The binder covered a mostly helical surface on a spore coat protein from Bacillota, where exposed hydrophobic side chains lay among charged and polar ones. It was a 93-residue minibinder that made most of its contacts through its first two helices. All structures and binding effects described here, however plausible, were computed rather than measured.

Target sequence: MALKNTLNLGNINQQELQSIREIASSHQMMATKFDFYSNQCQDQQLKQLFKQSGQDAQTTATNLTNSL

Starting binder: MSVKELFEKVVEKVAEKIEAMWELAQKEVKEDGMDPEEAKKYFLEAAKAHIEIYKNEPELLDYLEKVIKERAKYEELKELVLKEIEKVKKENQ

Structure prediction before any mutation:
């Protein structure tokens, strides 16, 4: 599951902004890891699960960043 | 929506994904004849990767742990996932 939409946030402080950036970055890094895991996995259904997980992580990262 | 509510929603979706991965792994055993230990191994690799999203975010890791304890439907999933969460928490000490 991913965060599929940007969200309306109220005014956010500098600590909250940094936290959103850090969480978005962690999801982007995991998107890369999931692509790597998909390429190593032999089972086609689990391979597709890892690919979908990578896409979900990237979408979440993008939508967190665009909520700023 | 507050930033806290946003992060809780993100963590809840990760917990849902972990549940979905467990269900797919069990379906592979039941319907496709996958070796149960191999399915469990793939599940653990995927679950560990999801948990590692929060390795430097102790409040979110605590929330993920809470969601798994309170909402996960499968006792074996809980045992495996809670053990991995505790490993990550200890690495942060």
């Amino acid at each position: 599951m991913a965060l599929k939409n940007t969200l309306n946030l109220g005014n956010i402080n500098q600590q909250e902004l940094q936290s959103i950036r850090e969480i978005a970055s962690s999801h982007q890094m995991m998107a890369t890891k999931f692509d790597f895991y998909s390429n190593q996995c032999q089972d086609q259904q689990l391979k597709q699960l890892f690919k979908q997980s990578g896409q979900d992580a990237q979408t979440t990262a993008t939508n967190l960043t665009n909520s700023l | 929506m507050s930033v806290k509510e946003l992060f809780e929603k993100v963590v809840e979706k990760v917990a849902e994904k972990i549940e979905a991965m467990w269900e797919l792994a069990q379906k592979e055993v039941k319907e496709d004849g996958m070796d149960p230990e191999e399915a469990k191994k793939y599940f653990l690799e995927a679950a560990k990767a999801h948990i590692e999203i929060y390795k430097n975010e102790p409040e979110l890791l605590d929330y993920l742990e809470k969601v798994i304890k309170e909402r996960a439907k499968y006792e074996e999933l809980k045992e495996l996932v809670l053990k991995e969460i505790e490993k990550v928490k200890k690495e942060n000490q």

Each candidate was compared with the parent, meaning the best design up to that point. Mutations always refer to the binder.

The first candidate carried V3K, near the start of helix 1, where valine had rested against the target's Glu16 and Ile20. It was less likely to bind, by the model, and was dropped. No reliable bound arrangement emerged, so it is only an inference that a long, charged side chain suited this spot less than a compact hydrophobic one.

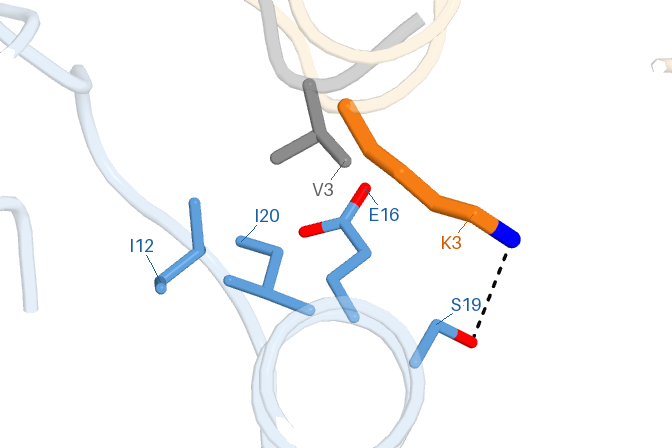
V3K, with the old side chain in gray, the new one in orange, and target residues Ile12, Glu16, Ser19 and Ile20 in blue. These views use one predicted model apiece and draw its polar contacts as dashes; the text goes by what most predictions agree on, which may be fewer bonds.

F7L changed a helix 1 phenylalanine that lay against the target's Ser19, Ile20 and Ile23. The modelled interface improved, and this candidate became the parent. Leucine kept Ser19 and Ile23, while helix 2 gained contacts with the target's Ser26 and Met30, and some packing on target Phe50 and Thr60 was lost. The smaller side chain may have let the binder settle differently.

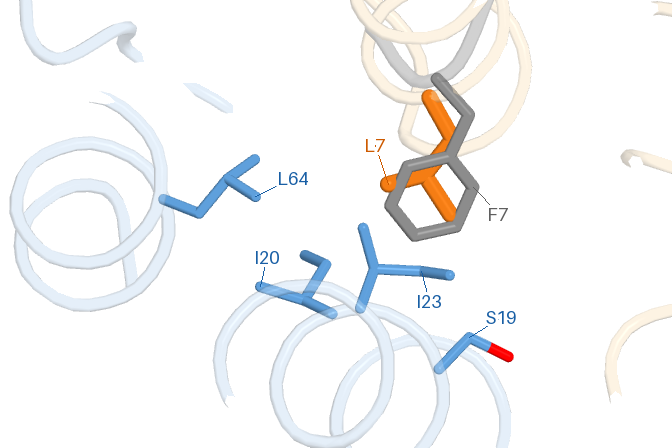
F7L with target residues Ser19, Ile20, Ile23 and Leu64.

K17L replaced a helix 1 lysine that touched the target's Met1 and Ser53 and formed a salt bridge with its Asp56. By the model, this candidate was far less likely to bind. It could not be placed with confidence, plausibly because leucine offered nothing to those polar neighbours.

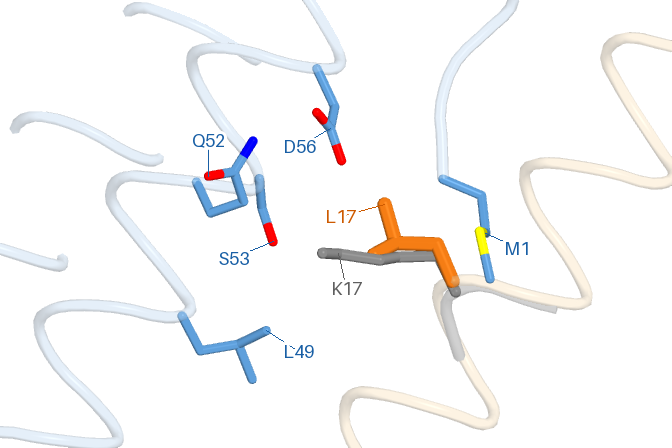
K17L with target residues Met1, Ser53 and Asp56.

V3R put arginine in place of the valine, which in this parent contacted the target's Ile12, Glu16 and Ile20. The modelled interface deteriorated sharply, leaving no dependable pose. Arginine could in principle pair with Glu16, but fitting against the two isoleucines apparently mattered more.

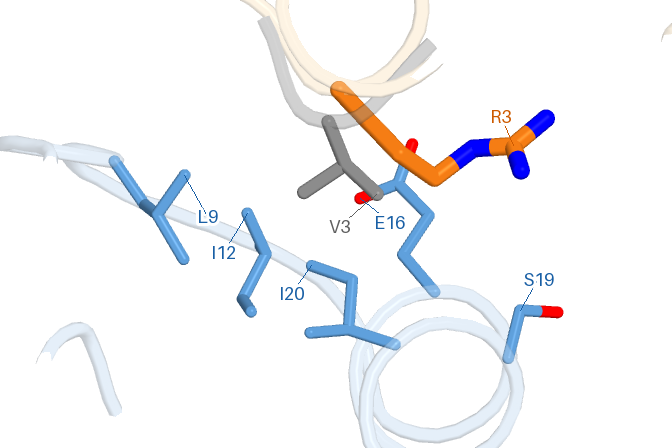
V3R with target residues Ile12, Glu16 and Ile20.

In L6E, the mutated helix 1 leucine had sat among the target's Leu3, Leu7, Leu9 and Leu64. The candidate was about as likely to bind as the parent, by the model, and was not kept. Glutamate still touched target Leu7 and Leu9, and binder Val10 picked up that same Leu7, although other helix 1 contacts were lost. The site may have been open enough for the carboxylate to stay in water.

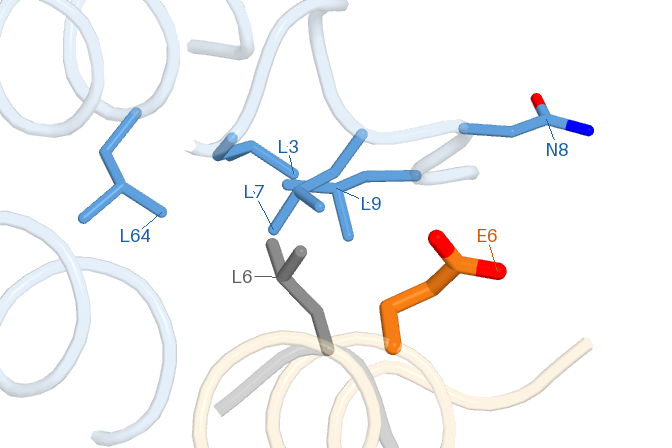
L6E with target residues Leu3, Leu7, Leu9 and Leu64.

E28H altered a glutamate late in helix 1 that touched the target's Gln45 and lay near the like charge of its Asp43. The modelled interface deteriorated. Histidine had removed the repulsion and formed a hydrogen bond to Gln45, so the contacts did not explain the result.

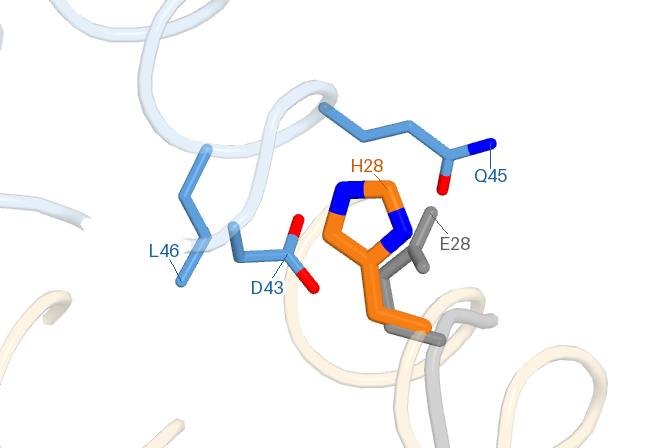
E28H with target residues Asp43, Gln45 and Leu46.

L7M exchanged the binder's Leu7, then in contact with target Ser19 and Ile23, for methionine. Binding became less likely, by the model. Methionine reached only Ile23, suggesting that branched leucine matched this surface better than either a flexible chain or the original aromatic ring.

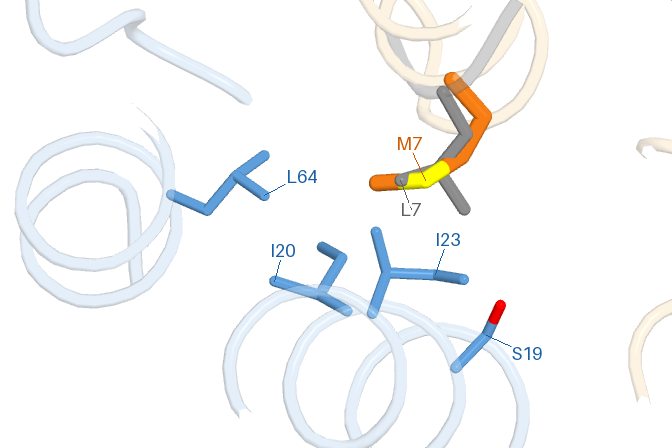
L7M with target residues Ser19, Ile20 and Ile23.

M21R introduced a charge in helix 1 where methionine had leaned on the target's Leu49. The model rated this candidate far less likely to bind and gave it no trustworthy placement. A likely reason was the cost of pressing a charged group against a hydrophobic side chain.

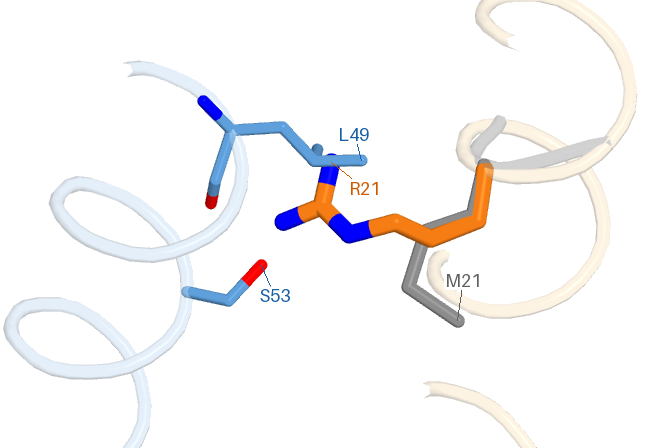
M21R laid onto the parent's pose, with target residues Leu49 and Ser53.

I53L concerned a helix 2 isoleucine that contacted the target's Ile23, Ser26, His27 and Met30, with a backbone hydrogen bond to Ser26. Here the modelled interface deteriorated. Leucine lost Ile23 and the hydrogen bond, and binder Leu7 lost target Ser19, although binder Val10 regained target Thr60. The same bulk, branched differently, may have hindered the helix's approach to Ser26.

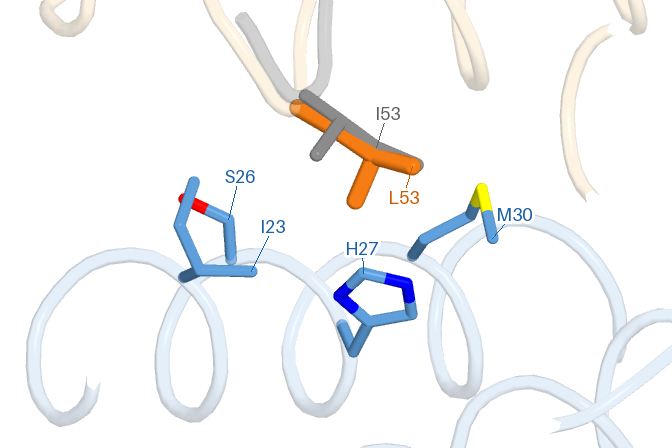
I53L with target residues Ile23, Ser26, His27 and Met30.

V3K was then tried on the F7L parent, again removing the valine beside target Ile12, Glu16 and Ile20. This candidate was far less likely to bind, by the model. Once more no convincing pose appeared, consistent with a site that disfavoured long, positive side chains.

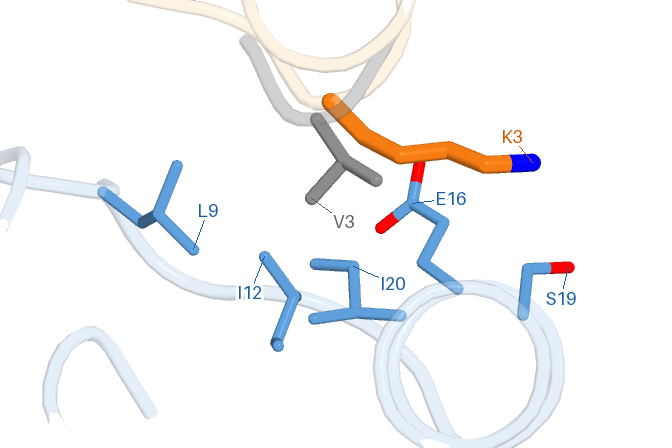
V3K with target residues Leu9, Ile12, Glu16 and Ile20.

A49V enlarged a helix 2 alanine that faced the target's Met30 and Phe34. The modelled interface was essentially no better or worse, and the parent stayed. Valine additionally reached target Lys33, but the salt bridge from binder Lys17 to target Asp56 disappeared, perhaps cancelling the gain.

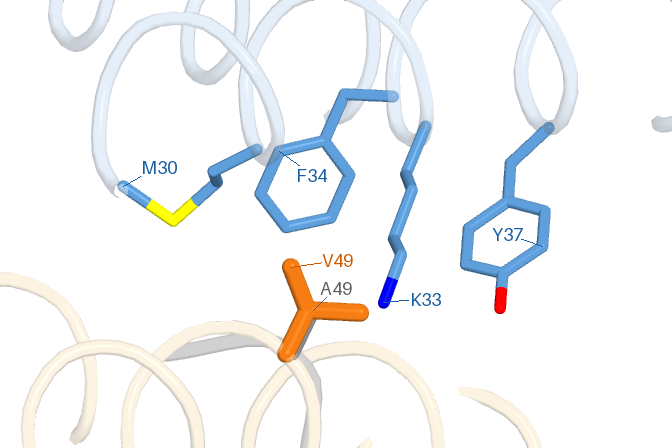
A49V with target residues Met30, Lys33, Phe34 and Tyr37.

L24S shortened a helix 1 leucine that lay on the target's Leu46 and Leu49. By the model, the likelihood of binding hardly moved, and the mutation was not carried forward. Serine only grazed Leu49, so the leucine's packing seemed to have contributed little.

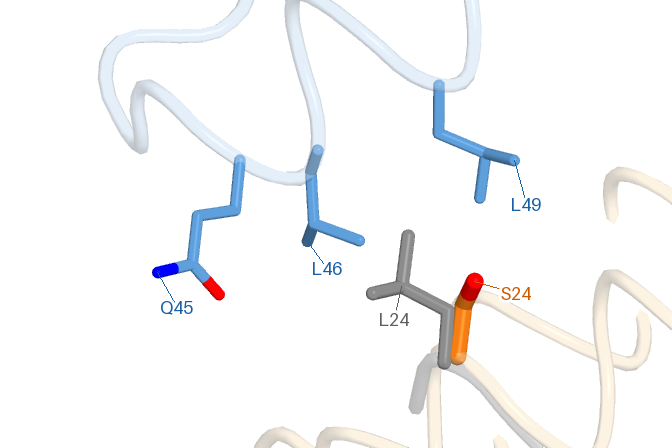
L24S with target residues Gln45, Leu46 and Leu49.

A49T put threonine in place of the alanine next to target Met30 and Phe34. The modelled interface improved, and A49T joined F7L in the parent. Threonine touched the target's Met30, Lys33 and Phe34, as valine had, and also formed a hydrogen bond to its Tyr37. Since valine and threonine are similar in size, the hydroxyl probably made the difference.

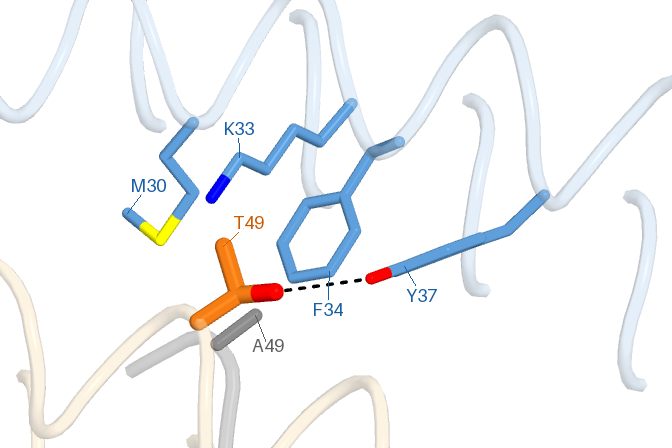
A49T with target residues Met30, Lys33, Phe34 and Tyr37.

K17V replaced the binder's Lys17, which in this parent touched only target Met1. The candidate was less likely to bind, by the model. Valine kept Met1, so the contacts gave no explanation, though losing a positive charge near target Asp56 would fit both this result and K17L.

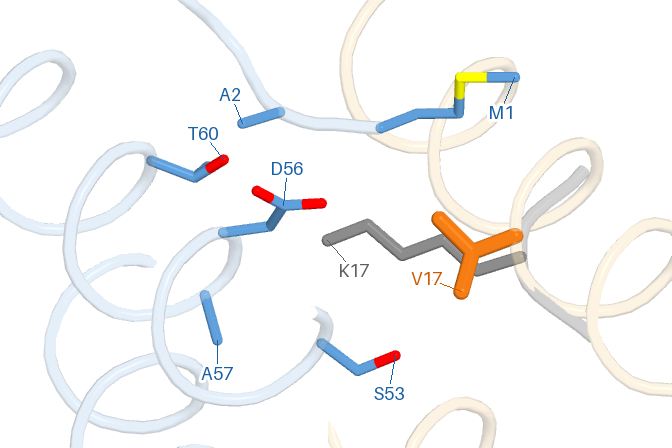
K17V with target residues Met1, Ser53, Asp56 and Thr60.

T49Y swapped in a large ring for the threonine that contacted target Met30, Lys33 and Phe34 and hydrogen-bonded to Tyr37. The modelled interface deteriorated. The new tyrosine lay against Met30, Phe34 and Tyr37 but lost Lys33 and the hydrogen bond. Among other shifts, binder Leu24 left target Gln45 and Leu46, suggesting that the added bulk changed how the binder sat.

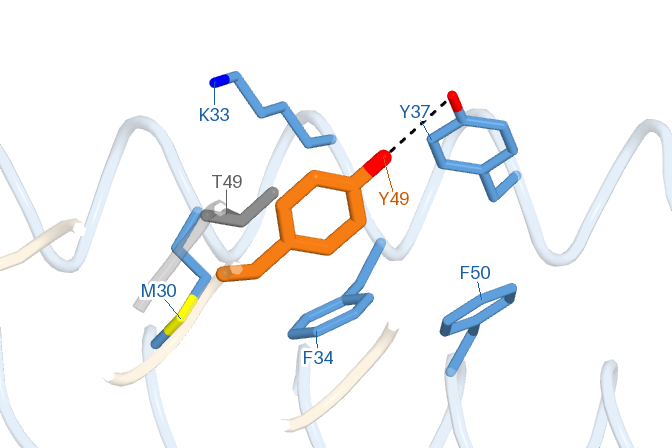
T49Y with target residues Met30, Lys33, Phe34, Tyr37 and Phe50.

E28K reversed the charge of the binder's Glu28, which now touched both Asp43 and Gln45 on the target. Binding became more likely, by the model, and the mutation was added to the parent. Lysine formed a salt bridge with Asp43 and a hydrogen bond to Gln45, while binder Tyr42 and Glu57 gained target Leu46 and Ile23, respectively. Histidine is mostly neutral and had not helped, so the full positive charge was probably what counted.

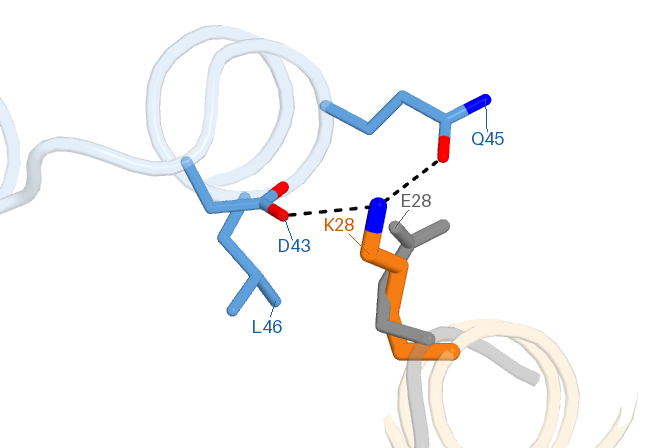
E28K with target residues Asp43, Gln45 and Leu46.

M1P changed the binder's N-terminal methionine, a loop residue resting on the target's Leu7. The modelled interface held about level, and the parent was retained. Proline made the same contact, which suggested that little depended on methionine in particular.

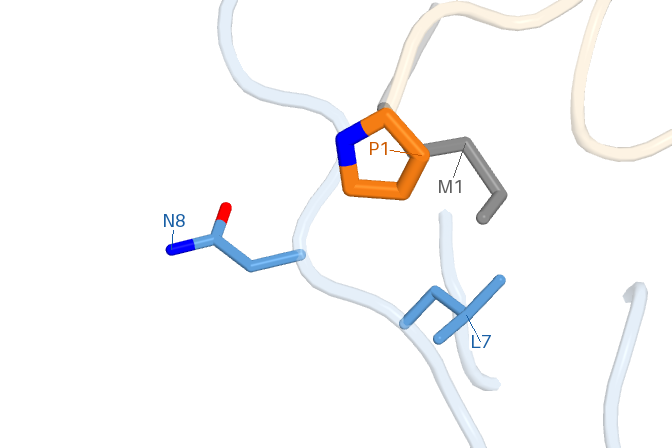
M1P with target residues Leu7 and Asn8.

I53A trimmed the helix 2 isoleucine that lay against target Ile23, Ser26, His27 and Met30. This candidate was far more likely to bind, by the model, and became the parent. Alanine gave up that packing and showed only a backbone hydrogen bond to Ser26. Elsewhere, binder Leu7, Lys17 and Met21 gained target Leu64, Asp56 and Phe50, respectively, while helix 1 lost contacts with target Leu9 and Phe34. Isoleucine and leucine may both have acted as wedges, touching many residues locally while keeping the rest of the binder from seating well.

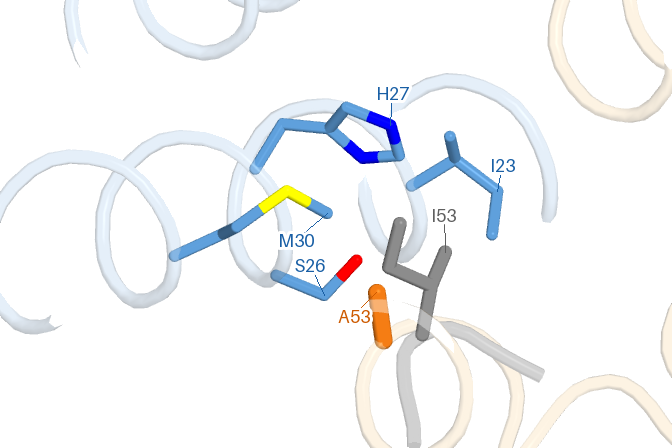
I53A with target residues Ile23, Ser26, His27 and Met30.

The best design overall carried F7L, E28K, A49T and I53A. It had a confidently predicted interface and, by the model, was far more likely to bind than the start.

Final binder: MSVKELLEKVVEKVAEKIEAMWELAQKKVKEDGMDPEEAKKYFLEAAKTHIEAYKNEPELLDYLEKVIKERAKYEELKELVLKEIEKVKKENQ

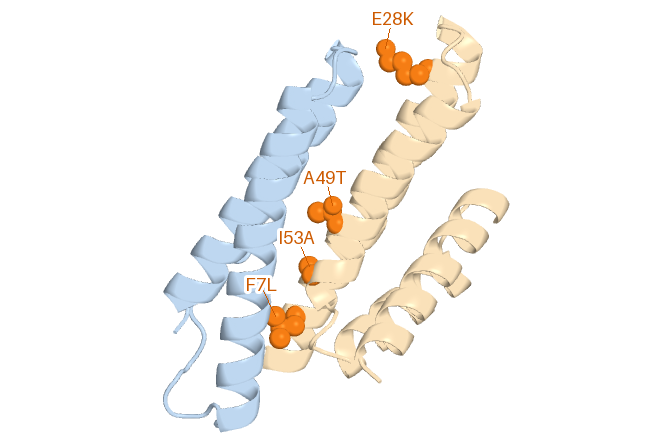
The whole final complex, with the target in pale blue, the binder in pale orange, and side chains that differ from the start as orange spheres.

Along the binder's helix 1, the predictions favoured hydrophobic residues of the right shape: valine at position 3 against target Glu16 and Ile20, leucine at 7 against target Ser19, Ile23 and Leu64, and methionine at 21 against target Leu49 and Phe50. They also favoured lysines at 17 and 28, opposite the target's Asp56 and Asp43. Binder positions 1, 6 and 24 each tolerated the one substitution tried.

On helix 2, the predictions favoured small side chains. Threonine was preferred at 49, beside target Met30, Lys33 and Phe34, although its hydrogen bond to target Tyr37 was absent from the final model. Alanine was preferred at 53, where the backbone met target Ser26. The changes to avoid, by these predictions, were positive charge at 3 or 21, a hydrophobic replacement at 17, phenylalanine or methionine at 7, glutamate or histidine at 28, and bulky side chains at 49 or 53.